Interviewer: The target is a NUDIX hydrolase from Clostridiaceae: MKEIIKSKEQVYQGKIFNVERVLVELPNGQDGIRDILRHPGAVAILAVNDHNEILMEKQYRTALDRVIFEIPAGKVDPGEEKASTAIRELEEETGFTTQNIELLGDVALAAGYSDEVISIYLAKDLVAGSDKPDDDEFLEWEFIPKDMVMELIRSNFIQDSKTICAMLYFEMRMKL

The starting binder is a nanobody, numbered sequentially along its chain: EVQLVESGGGLVQAGGSLRLSCVASGISLDDDLNAWYRQPPGNERDWVATINGDTPFYADSVKGRFTVSRDNAKNTLYLQMNSLEPEDTATYYCWDWLASIWGQGTLVTVSS

In silico complex, binder last:
Amino acid sequence: MKEIIKSKEQVYQGKIFNVERVLVELPNGQDGIRDILRHPGAVAILAVNDHNEILMEKQYRTALDRVIFEIPAGKVDPGEEKASTAIRELEEETGFTTQNIELLGDVALAAGYSDEVISIYLAKDLVAGSDKPDDDEFLEWEFIPKDMVMELIRSNFIQDSKTICAMLYFEMRMKL
Amino acid sequence: EVQLVESGGGLVQAGGSLRLSCVASGISLDDDLNAWYRQPPGNERDWVATINGDTPFYADSVKGRFTVSRDNAKNTLYLQMNSLEPEDTATYYCWDWLASIWGQGTLVTVSS
């Protein structure tokens, strides 16, 4: 069942990811070609306040050509621990910080062609670190009741995969 | 100026009905996500109902009693509240997702 790598060629180098063309030997001895998107990995943060509300962001996504509703996320910097990345990204995007952070799970977003994994963290006991309410054009976050987020997922208004997976992990943890 | 203005609140007896209106100006509610929230006296804000396109959904506490709707020609969001209970006493707010704005609220008082 394993495919044996015979060669690799980088065919695209982008700002966010690279694409490699990989020649593999299939189990039947024939050659196969795999175009693989290589991604450095990311974290996402499910931040929950003391009122059981979820910190949600509005973000324009050029690939979708629309604004979507999603949890905060960011790319892992070289040499940075993922939990530290999660805390830093939360603070940079929202001004909140916390000392209560834990991994909910890792999600492979598109395993058919990409090695991107998003590590999803639960952040609780939020503390406002810095506040910029009055002069920034990009303050685009809001606390949303958990039950409303769940209904927005049910109705397919929220289509962002890391947000959906985060809410699934969160619900499963609360029931166990 | 982008604005949401709620109206239709007031005093009503338990078991009664009210219809709230939220008129939007400066934005279109068409193809948007809108919601009703409420804040009971001395308590936190609660989600009540949301409408996404033509599809409504409700908090468990109001399901079967409240109906959210939108008239895009009048740029108005509605909340029909039936079988009102004293626990429904609150200031009711409408919310627009795309513009991230709230109205100023309309008070509903349900007497026993």

Where do they meet?

Designer: The structures and binding effects here are all computed, not measured. The binder's Tyr37, Trp47 and Trp95 gather around the target's helical Met148. Binder Leu33, Asn52 and Phe57 cover a patch formed by target Glu151, Leu152 and Phe157, while the CDR3 loop reaches the strand carrying target Lys58. Each candidate is compared with its parent, the best design so far.

Interviewer: The binder's Ser100, in CDR3, hydrogen-bonds to target Lys58. Is S100R worth making?

Designer: Probably not; binding is predicted to fall sharply. No reliable pose emerges. A long, positively charged arginine may crowd or repel the lysine.

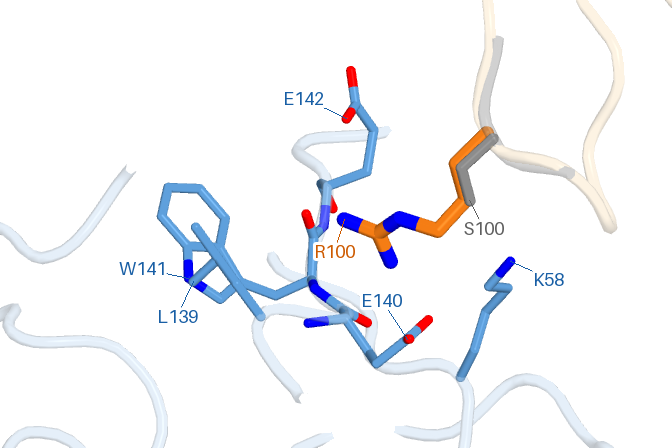
S100R overlaid on the parent's pose near target Lys58, Glu140 and Glu142, with the old side chain gray, the new one orange and target residues blue. These views use one predicted model apiece and draw its polar contacts as dashes; the text follows the consensus of the predictions, so the two can differ.

Interviewer: Binder Leu33, in CDR1, rests against target Leu152 and Phe157, and Phe57, in CDR2, against Glu151 and Leu152. Would L33I with F57L impair recognition?

Designer: Yes, recognition is predicted to suffer. Ile33 keeps the same partners, while Leu57 lies against Met148 and Glu151. This pair alone cannot tell us which mutation is responsible.

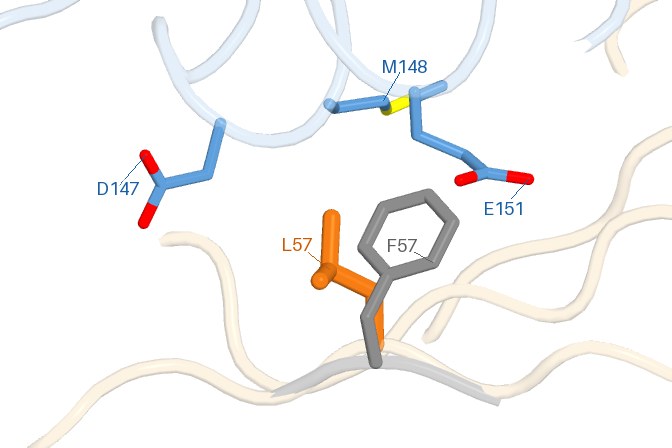
F57L near target Asp147, Met148 and Glu151, with the parent overlaid on the new pose.

Interviewer: What does L33F, at that same Leu152 and Phe157 contact, do to complex formation?

Designer: It is predicted to be disfavoured, and the binder's placement becomes uncertain. Phenylalanine is still hydrophobic, so I suspect its broad, rigid ring fits the space poorly.

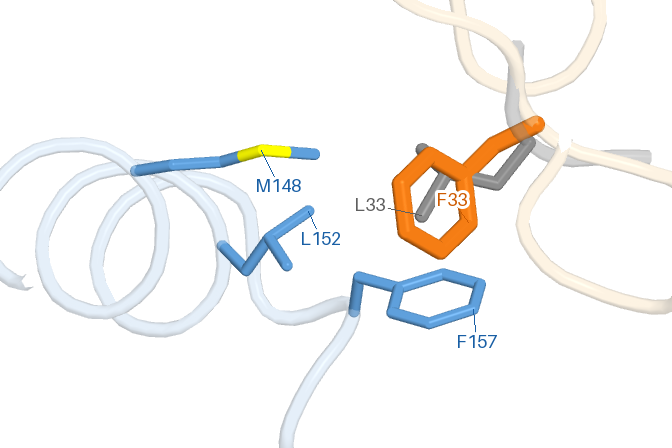
L33F beside target Met148, Leu152 and Phe157.

Interviewer: Consider L33E with F57L, replacing two side chains that touch target Leu152. Worth it?

Designer: Probably not; a large loss of binding is predicted, with no dependable pose. Burying a carboxylate against Leu152 and Phe157 would be costly. That is a plausible cause, since the pairing with isoleucine fares less badly.

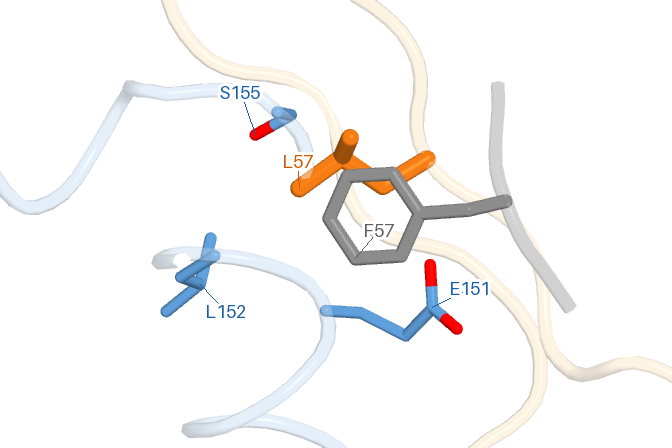
F57L beside target Glu151, Leu152 and Ser155.

Interviewer: Suppose the same residues, flanking target Leu152, become L33F and F57Y. Is recognition impaired?

Designer: Yes, severely, according to the prediction, and no convincing arrangement appears. The drop exceeds that for L33F alone, suggesting that the tyrosine's hydroxyl adds a difficulty in this combination.

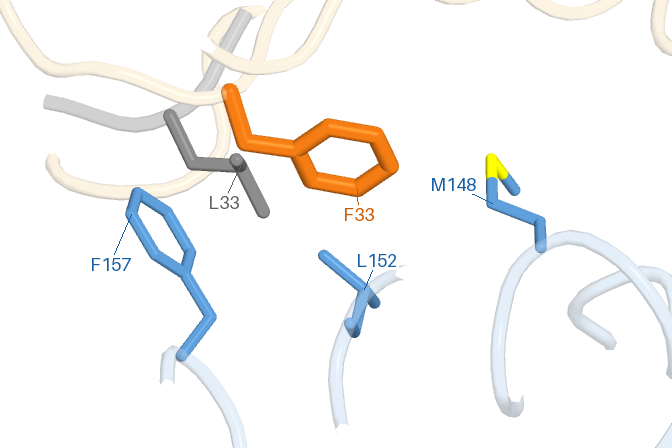
L33F, from the paired mutations, near target Met148, Leu152 and Phe157.

Interviewer: Binder Trp97, in CDR3, lies against target Lys58, Val67, Phe69 and Phe157, and makes a backbone hydrogen bond to Lys58. What do you predict for W97Q?

Designer: Complex formation is predicted to be strongly disfavoured, without a settled pose. Glutamine could still offer the backbone bond, but probably cannot replace the large indole ring across that mostly hydrophobic surface.

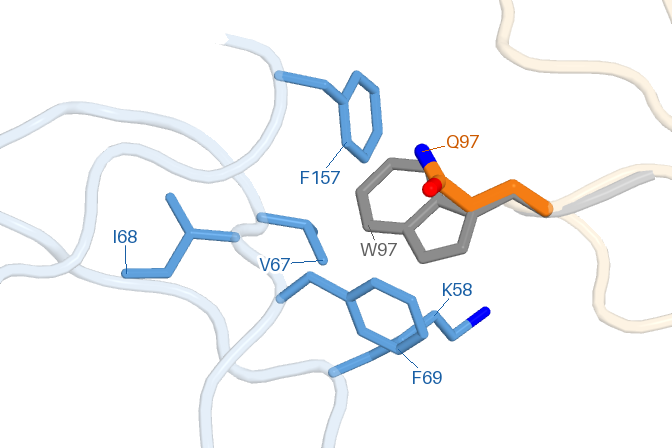
W97Q overlaid on the parent's pose, with target Lys58, Val67, Ile68, Phe69 and Phe157.

Interviewer: Is F57L worthwhile by itself, changing the ring that meets target Glu151 and Leu152?

Designer: Not for binding; little change is expected. Leu57 touches Glu151 and Ser155, and binder Ser100 gains a hydrogen bond to target Glu140. The ring seems dispensable, which points to position 33 as the likely trouble in the earlier F57L pairs.

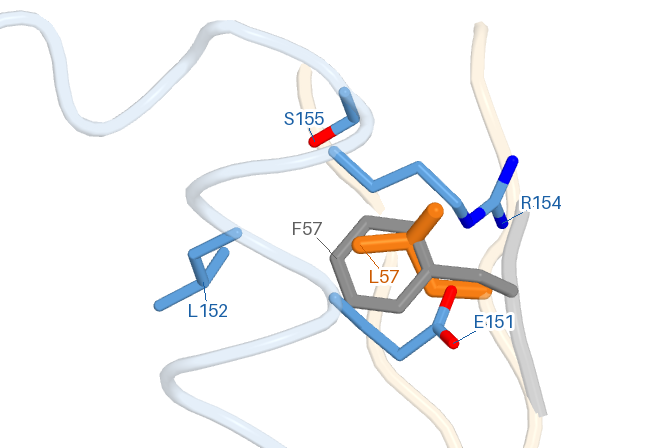
F57L among target Glu151, Leu152, Arg154 and Ser155.

Interviewer: S100G removes the binder hydroxyl from beside its hydrogen-bond partner, target Lys58. Would that impair recognition?

Designer: No, predicted recognition stays steady, although Gly100 hardly reaches the lysine. The bond apparently contributes little, so arginine's problem is more likely its added bulk or charge.

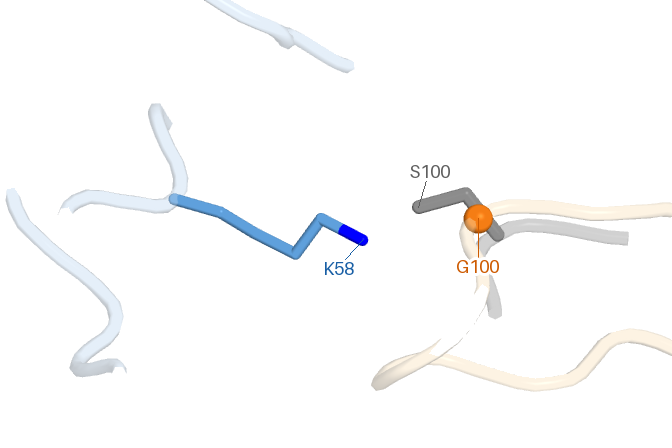
S100G next to target Lys58.

Interviewer: Binder Leu98, in CDR3, makes a backbone hydrogen bond to target Lys58. How does L98Q affect complex formation?

Designer: It is predicted to be essentially unaffected. Gln98 keeps the bond, which needs no particular side chain. Elsewhere, binder Trp95 gains a hydrogen bond to target Glu142, and Phe57 loses contact with Leu152. The starting design remains the parent.

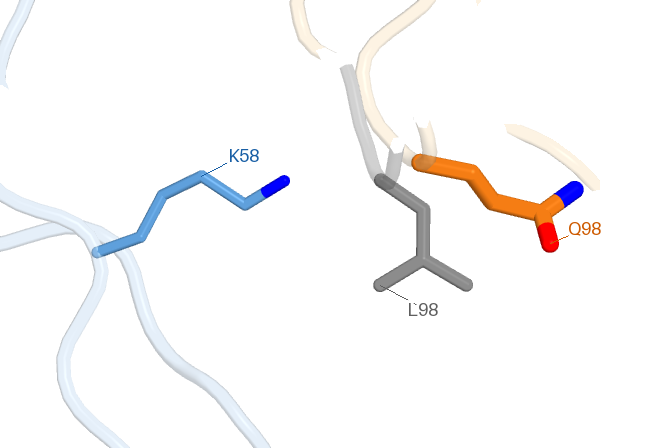
L98Q next to target Lys58.

Interviewer: In CDR2, binder Thr55 has no consistent target contact, while Phe57 meets Glu151 and Leu152. Are T55I and F57S worth making together?

Designer: Probably, yes. A gain in binding is predicted, and this becomes the parent. Ser57 touches and hydrogen-bonds to Glu151, Ile55 still lacks a regular partner, and binder Trp95 hydrogen-bonds to target Glu142. A smaller residue at 57 may sit more comfortably against the helix, but neither mutation can take the credit alone.

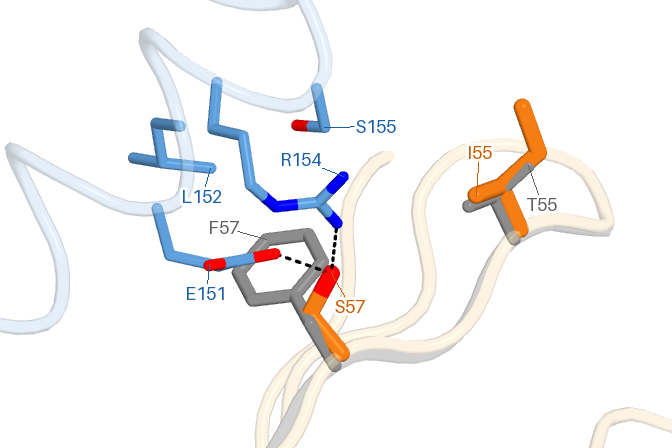
F57S and T55I near target Glu151, Leu152, Arg154 and Ser155.

Interviewer: Binder Ala99, in CDR3, only grazes target Lys58. Would A99E impair recognition?

Designer: Yes, it is predicted to weaken. Glu99 also just brushes the lysine, with no salt bridge. The contacts don't explain the loss, but an opposite charge nearby evidently guarantees nothing.

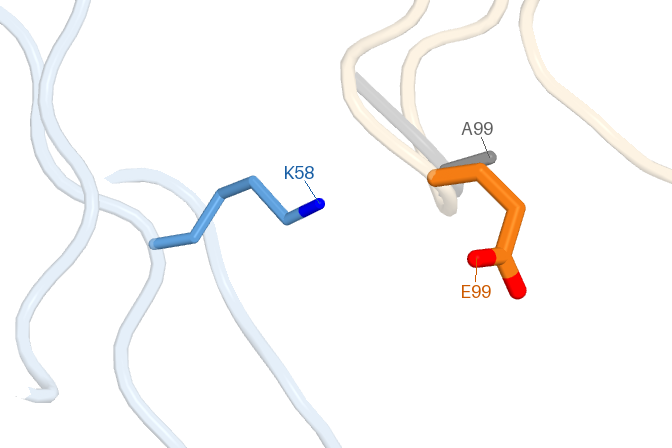
A99E near target Lys58.

Interviewer: Binder Asn52, in CDR2, leans on target Phe157. What happens to complex formation with N52T?

Designer: It is predicted to be favoured, so N52T joins the parent. Thr52 keeps the Phe157 contact, and binder Ile55 now rests on target Ser155. Threonine's methyl group may suit the aromatic neighbour better than an amide does.

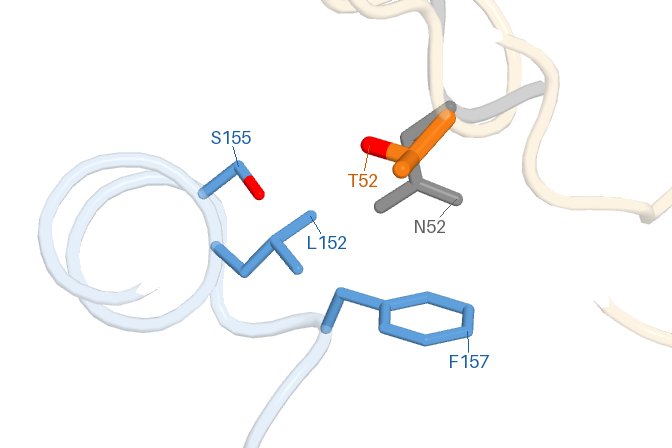
N52T beside target Leu152, Ser155 and Phe157.

Interviewer: Binder Ser57 touches target Glu151 and hydrogen-bonds to it. Is S57G worth it?

Designer: Probably, yes; binding is predicted to improve, and the mutation is carried forward. Gly57 scarcely contacts Glu151, but binder Thr50 now reaches target Met148. Removing the side chain may let this face settle closer, outweighing the lost bond.

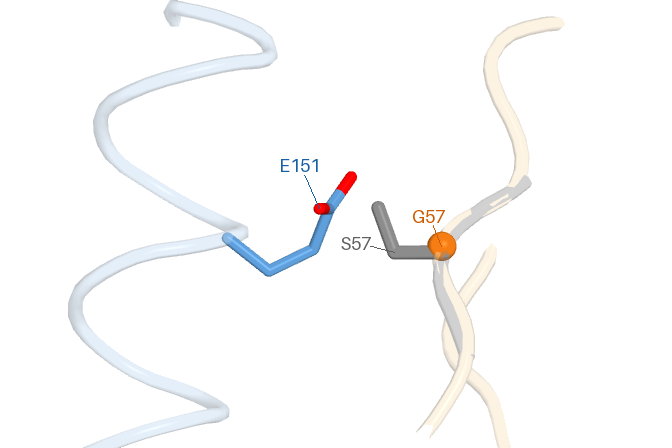
S57G next to target Glu151.

Interviewer: Binder Ala35, in CDR1, makes only glancing contact with target Met148. Would A35F impair recognition?

Designer: Yes, the predicted loss is large, and no trustworthy pose remains. Other binder residues already surround Met148, so there is probably no room for a ring.

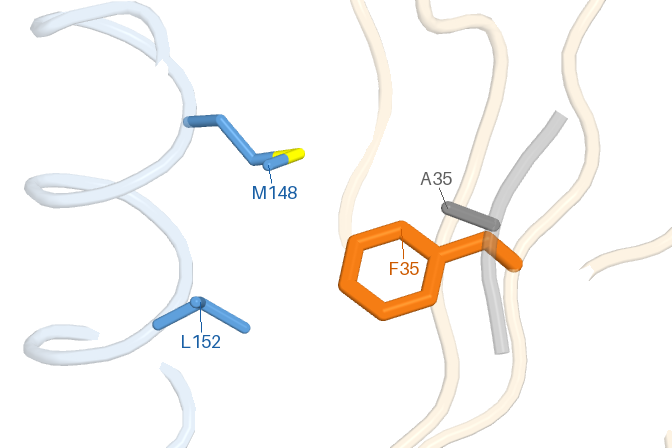
A35F near target Met148 and Leu152.

Interviewer: Binder Leu33 contacts target Leu152 and Phe157, and Ile55 contacts Ser155. What do you predict for L33Y with I55V?

Designer: Complex formation is predicted to be strongly disfavoured. Tyr33 keeps both partners and adds Met148, and Val55 stays on Ser155. However, binder Thr50 loses Met148, and Leu98 loses a contact it has in the parent with target Val67. The ring may wedge the surfaces apart, consistent with L33F, though I55V could contribute.

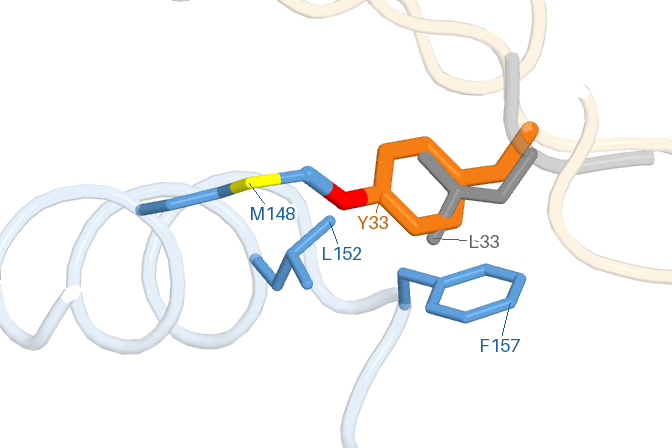
L33Y beside target Met148, Leu152 and Phe157.

Interviewer: And L33V, shortening the side chain against target Leu152 and Phe157? Worth it?

Designer: Probably not; binding is predicted to fall. Val33 keeps Phe157 but loses Leu152. Binder Thr52 gains contact with target Ser155, while Thr50 loses Met148 and Leu98 loses Val67. Valine seems too short, and with the isoleucine result, that suggests leucine's shape matters as well as its hydrophobicity.

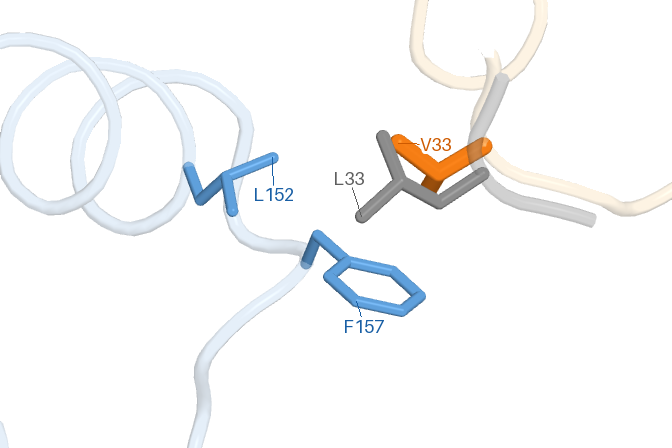
L33V beside target Leu152 and Phe157.

Interviewer: Which design comes out best overall?

Designer: The one carrying N52T, T55I and F57G relative to the start: EVQLVESGGGLVQAGGSLRLSCVASGISLDDDLNAWYRQPPGNERDWVATITGDIPGYADSVKGRFTVSRDNAKNTLYLQMNSLEPEDTATYYCWDWLASIWGQGTLVTVSS

It is predicted to bind far better than the starting design, with a confidently modelled interface. There, binder Thr52 hydrogen-bonds to target Ser155, Pro56 makes a backbone hydrogen bond to Arg154, and Ser100 bonds to both Lys58 and Glu140.

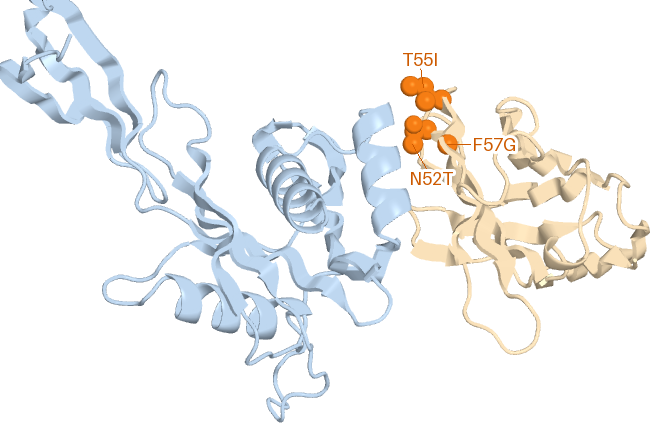
The whole final complex, with the target pale blue, the binder pale orange and side chains that differ from the start as orange spheres.

Interviewer: So what does this target want from a binder?

Designer: The predictions favor well-fitted hydrophobic contacts: leucine at binder position 33 against target Leu152 and Phe157, and tryptophan at 97 across Val67, Phe69 and Phe157. Binder Tyr37, Trp47 and Trp95 enclose target Met148, though no candidate varies them. In CDR2, the preference is threonine at 52 and glycine at 57, accompanied by isoleucine at 55, whose own contribution is unresolved. Near target Lys58, the backbone bonds from 97 and 98 persist, while 98 tolerates glutamine and 100 can be serine or glycine.

They argue against rings at 33 or 35, a shorter or charged residue at 33, glutamine at 97, glutamate at 99 and arginine at 100. On this surface, a close overall fit appears to matter more than any one side-chain hydrogen bond.